# A nanobody against a VapC family toxin

Our target is a type II toxin-antitoxin system VapC family toxin from Terriglobus.

Target sequence: MKLLLDSHTWLWLAVGIQLSPDTVALCRAAASNESLYLSPLSVWELARKGEDGSLVFEGPVRTWMYDTIRTTGVRPVAFDYDVAIDSAQLPKDFHKDPIDRALASTCRVYGMTLLTRDGRLLDLAGKHVFNALPV

Starting nanobody, numbered sequentially along the chain: QVQLVESGGRLVQTGGSLRLSCAASGDTDNIGFLGWFRQAPGKEREFVAAIFRRQGLYYYADSVAGRFTISRDNAKNTVALQMNSLKPEDTAIYYCAANEDDGETLEESYWGQGTQVTVSS

Backbone model:
């Protein structure tokens, strides 16, 4: 099973708060099987939180991001043309946030399951638009 | 074994400021997380702010970002929470929390007994 993390889930995994032991174990198992994924758009979202003050990095943001990628064992998944096209064609009543649309389309295009706490995304996954699990 | 003692909670008016302090004692060498949670009446405990020493990161809940500042005095093994622009919704028992930097979970977390903050209109 290929897992895709949203930005909050990745952050919580990295710092060890807000996630149940079962969720942490699921992520660690996926990482060991090279099946834990992160979109560059989620990296962008966390970098933006550094700009608005929700996150304060003691050192360079780049260093923090790559160290965290290494320690969490996430693999990259591209925001490529297929994902971009699919995200634009999601149903009209889909969540309007462009990043959330891109993550849902990443799951659709690459056969991944999104790990998220976002209730809106979980509701839309329940309509079988894409796969998601609550964290 | 780590012991955490909070202080500084009191009644303040809306728009006011308050500084909470948490002193850590005992086997503090491996503390990687040190921060604050709060619990309002009838609500679940929620994250407020923390310092993640190994990761070199300060993290604030969206509801307090820009209004609260967490800081650490390593010489005194204390962490402080400066709370500005207080709102009635900030009314809660504030708990200091710590976790050892050798695990992936909060199962070995240490908690203080809490300090009451009440924000009146």
């Amino acid at each position: 099973m290929k897992l895709l993390l949203d930005s909050h889930t990745w952050l919580w995994l990295a710092v060890g708060i807000q996630l149940s032991p079962d969720t942490v174990a699921l992520c660690r198992a996926a990482a060991s099987n090279e099946s834990l994924y992160l979109s560059p758009l989620s990296v962008w979202e966390l970098a933006r939180k550094g700009e608005d003050g929700s996150l304060v990095f003691e050192g360079p943001v780049r260093t923090w991001m790559y160290d965290t990628i290494r320690t969490t064992g996430v693999r990259p998944v591209a925001f490529d043309y297929d994902v971009a096209i699919d995200s634009a064609q999601l149903p009209k009543d889909f969540h309007k946030d462009p990043i959330d649309r891109a993550l849902a389309s990443t799951c659709r295009v690459y056969g991944m399951t999104l790990l998220t706490r976002d209730g809106r995304l979980l509701d839309l996954a329940g309509k079988h638009v894409f796969n998601a699990l609550p964290v | 074994q780590v012991q955490l003692v909070e202080s500084g909670g009191r009644l303040v008016q809306t728009g006011g400021s308050l500084r909470l302090s948490c002193a850590a004692s005992g086997d503090t060498d491996n503390i990687g997380f040190l921060g604050w949670f709060r619990q309002a009446p009838g609500k679940e405990r929620e994250f407020v702010a923390a310092i993640f020493r190994r990761q070199g990161l300060y993290y604030y809940a969206d509801s307090v970002a820009g209004r609260f500042t967490i800081s650490r005095d390593n010489a005194k093994n204390t962490v402080a929470l400066q709370m500005n622009s207080l709102k009635p919704e900030d009314t809660a028992i504030y708990y200091c929390a710590a976790n050892e930097d050798d695990g992936e979970t909060l199962e070995e977390s240490y908690w203080g007994q809490g300090t009451q903050v009440t924000v009146s209109s």

Every structure here is predicted, and every verdict on binding is computed from those structures rather than measured.

## CDR2 and the target's hydrophobic surface

We begin with the starting nanobody as our reference and make Q55→A, G56→Y, Y59→V and E104→D. In CDR2, Q55 hydrogen-bonds to the backbone of target A14 and touches V15, while G56 pairs its backbone with target E58. Y59 lies against the target's L11, W12, I17 and L55 and hydrogen-bonds to W12. E104, in CDR3, only grazes the target. This variant is predicted to lose a great deal of affinity. A55 gives up A14 and V15, and V59 reaches only target L55. Shortening the tyrosine probably costs more than the new contact between Y56 and target E58 repays, though we cannot separate the mutations.

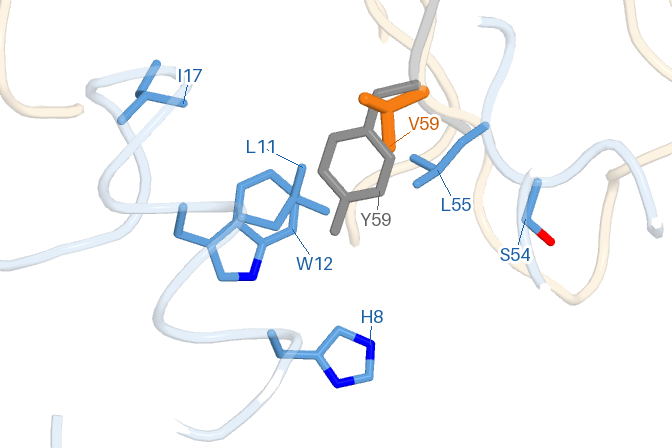
Y59→V near target L11, W12, I17 and L55, with the old side chain in gray, the new one in orange and target residues in blue. Only one of the repeated predictions is pictured each time, with dashes for its possible hydrogen bonds; a bond that most other predictions lack is treated as absent in the text.

Next come F52→L, L57→Y, E104→N and L106→K. The binder's F52 rests on target V15 and I17, L57 sits against target L55, F57 and W64, L106 touches target I17, and E104 is peripheral. The variant is predicted to be a far worse binder than the reference. No reliable complex emerges, so we can only suspect that altering several hydrophobic contacts at once is too disruptive.

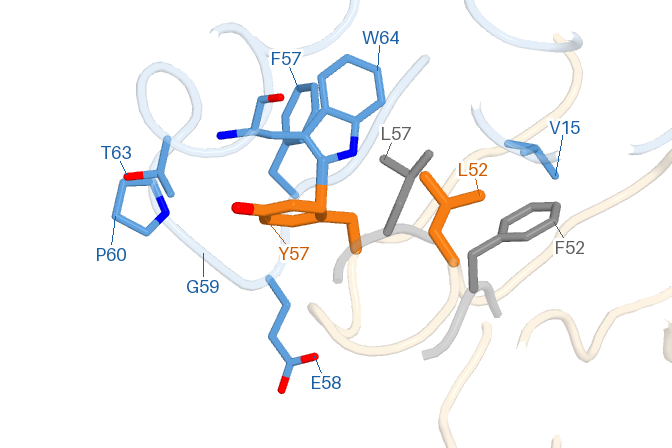
L57→Y and F52→L near target V15, F57 and W64.

Now take F52→M, Q55→N, G56→D and L106→F, at positions that contact the target's A14, V15, I17, E58 and W64. The computed call: much worse. M52 keeps V15 but loses I17, N55 no longer reaches A14, and F106 shifts to target G16 and V24. D56 also puts a negative charge beside target E58, where it is probably repelled.

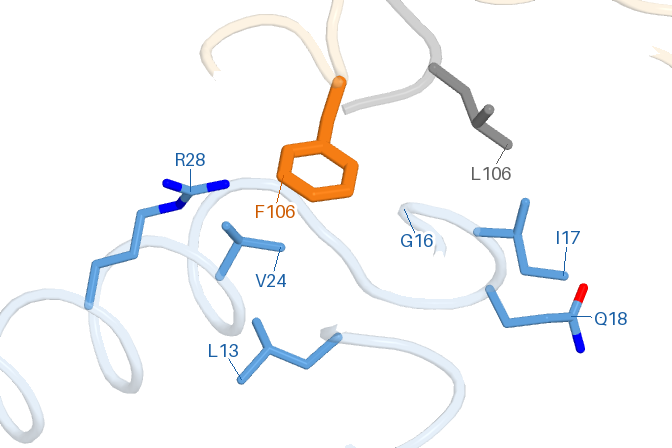
L106→F near target G16, I17 and V24.

Suppose we make only F52→M and G56→D, replacing the ring on target V15 and I17 and the glycine paired with target E58. The modelled bond with the target is again far weaker than in the reference, so this pair is enough to do the damage. M52 touches both V15 and I17 this time, but D56 still faces a like charge. Repulsion, loss of the flat ring, or both could be responsible.

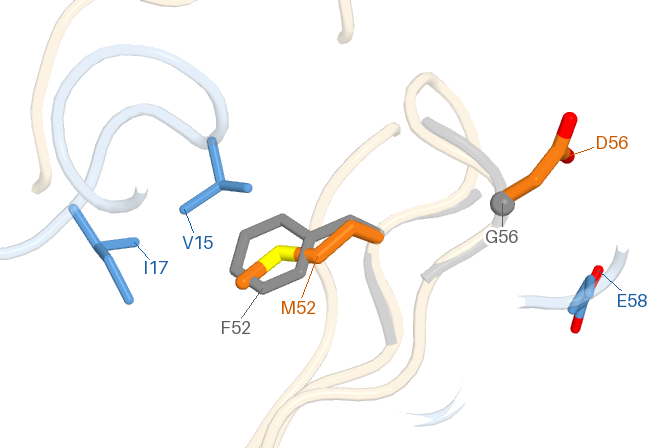
G56→D and F52→M with target V15, I17 and E58.

Our next variant combines F52→Y, L57→I, Y59→M and E104→Y. The CDR2 residues being replaced cover the hydrophobic surface from target L11 and I17 across to W64, while E104 lies at the edge. We expect a large loss of affinity from the prediction. Y52 and I57 keep the old contacts, and Y104 touches target V24. But M59 loses target W12 and I17, and Q55 loses its bond to A14. A flexible methionine seems a poor substitute for a ring that can also hydrogen-bond.

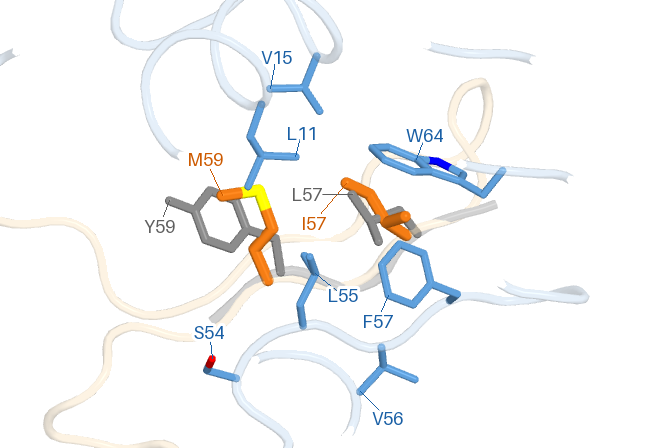
L57→I and Y59→M among target L11, V15, L55, F57 and W64.

Then we try F33→I, F52→L, Y58→W and Y59→I. F33, in CDR1, shares target I17 with F52 and Y59, while Y58 runs alongside target V56 and E58. This is modelled as a much poorer binder than the reference. I33 and W58 preserve their contacts, but L52 and I59 both let go of I17, and the hydrogen bonds to target W12 and A14 disappear. Hydrophobicity alone is apparently not enough here.

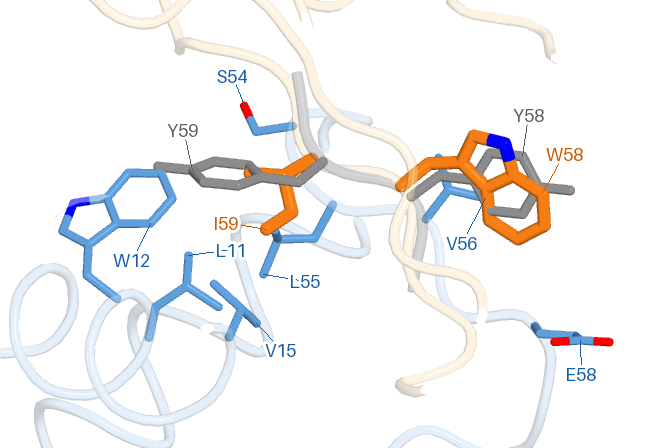
Y59→I and Y58→W near target L11, W12, L55 and V56.

## CDR1 and the edge of the target's strand

Consider F33→W with G56→R. F33 touches target I17, and G56 meets target E58 through its backbone alone. The predicted call: better, and this variant becomes our reference. W33 stays on I17, R56 keeps the backbone bond while laying its side chain against E58, and the binder's E104 now touches target V24. A larger ring and a positive charge beside an acid are both plausible gains, but they arrive together, so neither gets sole credit.

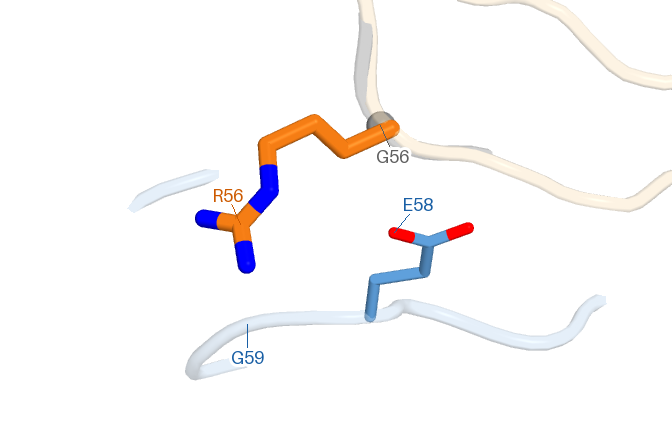
G56→R beside target E58 and G59.

On that background we make G32→N and L106→I. G32 has no stable contact, and L106 touches target I17. The computed bond is about as strong as in the reference, which we keep. Both new side chains merely brush the target. W33 gains a hydrogen bond to the backbone of target G16, while E104 leaves V24. The leucine at 106 looks dispensable.

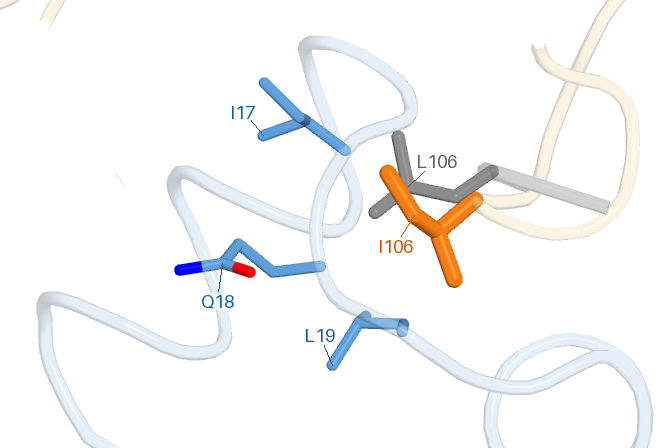
L106→I near target I17, Q18 and L19.

Now we have Q55→R, Y58→S, N99→Q and L106→F. Q55 bonds to target A14 and W64, Y58 lies along target V56 and E58, N99 skims target G16, and L106 meets target I17. The variant is predicted to roughly keep the reference's affinity, and we do not adopt it. R55 trades the A14 bond for one to target T68, and F106 finds target V15 and G16. S58 loses the ring's contacts but retains the backbone bond to V56, suggesting that the backbone matters most there.

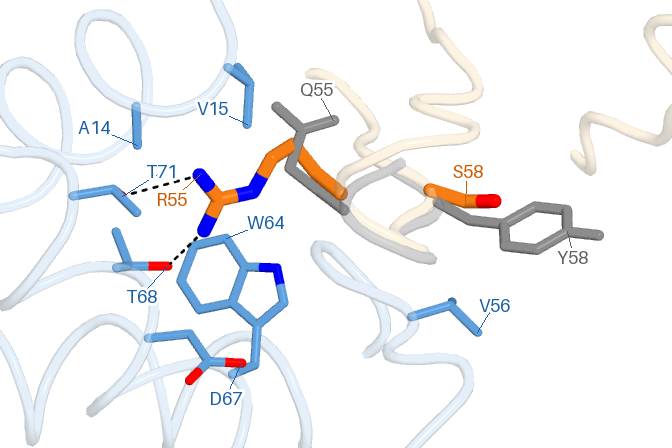
Q55→R and Y58→S near target A14, V56, W64 and T68.

## CDR3 and the aromatic residues of CDR2

We turn to F52→K, L57→E, Y59→I and E104→L. The CDR2 residues here all sit on hydrophobic target side chains, and in the current reference E104 touches target V24 and forms a salt bridge with R28. The prediction is a far worse binder. The complex cannot be modelled with confidence, but burying lysine and glutamate against a nonpolar surface is a likely penalty.

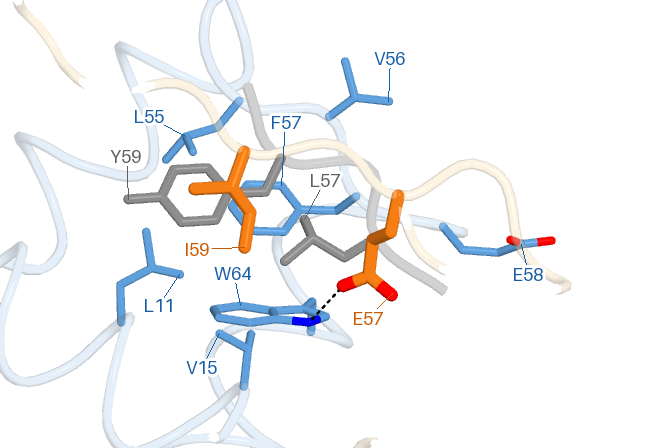
Y59→I and L57→E near target L11, L55, F57 and W64.

What about F52→Y with E104→M? We are changing the ring on target V15 and I17 and the acid paired with target R28. The computed call: much worse. Y52 keeps its contacts, and the backbones of M104 and G103 bond to target G16. However, the salt bridge is gone, framework residue F47 leaves target I17, and Y59 loses target W12 altogether. The added hydroxyl or the rearranged CDR3 may be shifting the whole binder.

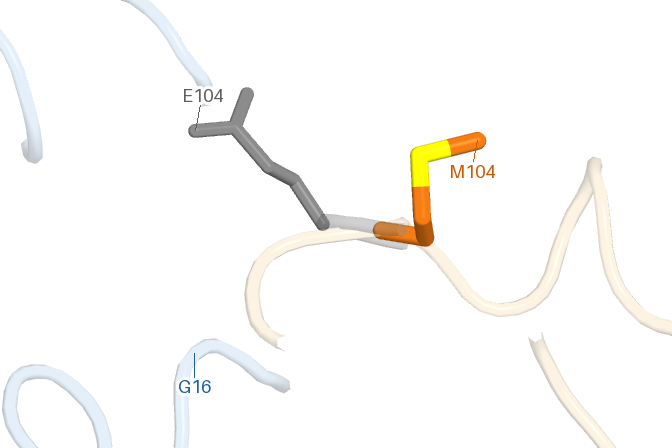
E104→M near target G16, with the old binder laid onto the new pose.

Next, Y59→R and E104→H replace the tyrosine on target L11, W12, I17 and L55 and that same glutamate. The predicted bond is far weaker than in the reference. R59 retains only L55, H104 makes glancing contacts, and F47 again comes off I17. Arginine is long, but it probably cannot fill a hydrophobic site the way the ring does.

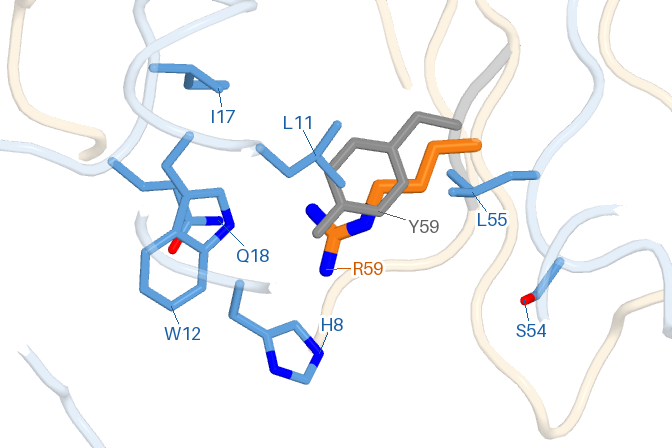
Y59→R among target L11, W12, I17 and L55.

Here is F52→R with E107→L. F52 covers target V15 and I17, and E107 touches target P21. This variant is predicted to lose affinity sharply. There is no trustworthy pose to inspect, although a charge at 52 would suit those nonpolar neighbours badly.

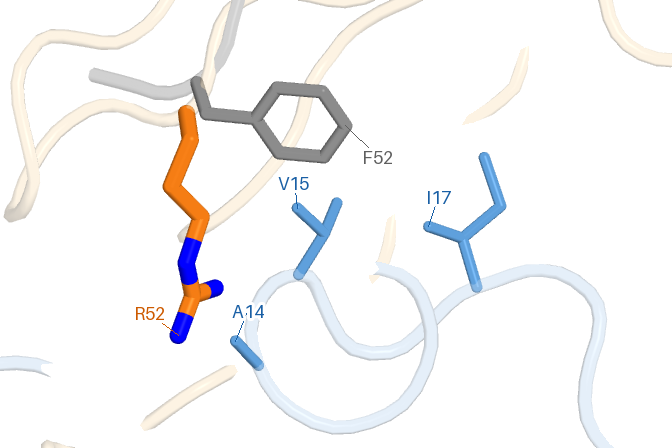
F52→R near target A14, V15 and I17.

## Around the target's V56 and E58

Now we make R56→S and G103→L. R56 contacts target E58 through both backbone and side chain, while G103 is only just in reach of target G16. The model makes this a worse binder than the reference. S56 still bonds to and touches E58, L103 finds no lasting contact, and E104 slips off target V24. Losing the positive charge fits what we have seen at 56, though replacing a glycine may also disturb CDR3.

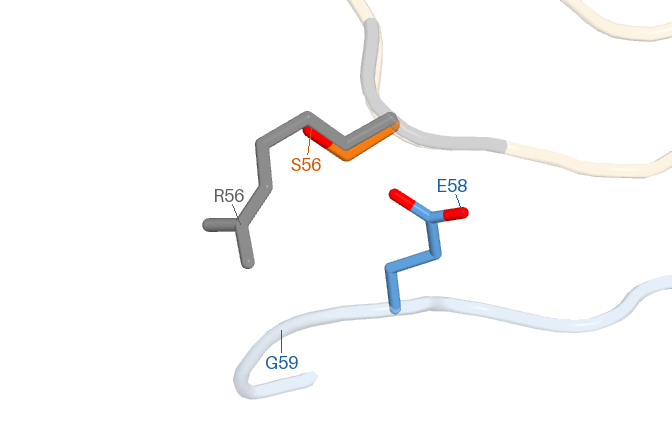
R56→S beside target E58 and G59.

Take L34→M, Y58→I, L106→I and E107→D. L34 has no steady contact, Y58 lies along target V56 and E58, L106 touches target I17, and E107 touches target P21. The predicted call: better, so this becomes the reference. I58 keeps its backbone bond and side-chain contact with V56, and W33 gains the hydrogen bond to target G16. The other new residues make no stable contact, and CDR3 gives up target P21, V24 and R28. Isoleucine's preference for strands may help, but the contacts do not clearly explain the gain.

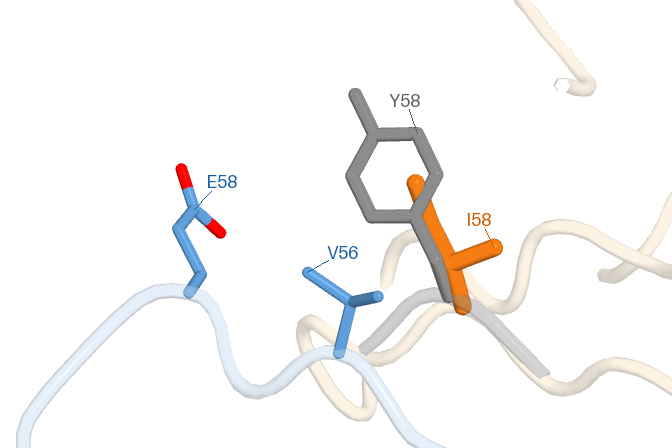
Y58→I alongside target V56 and E58.

## What this target wants

That variant is our best overall, with a confidently modelled interface and better predicted binding than the start. It carries F33→W, L34→M, G56→R, Y58→I, L106→I and E107→D.

Final sequence: QVQLVESGGRLVQTGGSLRLSCAASGDTDNIGWMGWFRQAPGKEREFVAAIFRRQRLIYYADSVAGRFTISRDNAKNTVALQMNSLKPEDTAIYYCAANEDDGETIDESYWGQGTQVTVSS

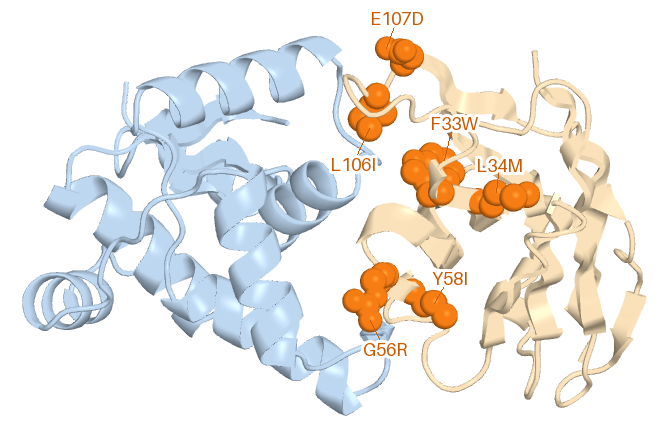
The whole final complex, with the target in pale blue, the binder in pale orange and side chains that differ from the start as orange spheres.

The predictions favor a hydrophobic centre with well-fitted rings: F52 on target V15 and I17, and Y59 on target L11, W12 and L55, hydrogen-bonded to W12. Every variant that changes either one does far worse, though always alongside other mutations. The binder's W33, F37 and F47 gather around target I17. L57 covers target L55, F57 and W64, although we never see it changed without F52.

They also favor backbone pairing of binder positions 56, 58 and 60 with target E58, V56 and S54. Arginine suits 56, forming a salt bridge with E58 in the final model, while 58 needs no ring and does well as isoleucine. Position 55 accommodates a long polar side chain, and the binder's D62 pairs with target K49. CDR3 contacts appear expendable, since the best design does without them.

On these predictions, avoid charges in the hydrophobic centre, substitutes for F52 or Y59, and an acid facing the target's E58.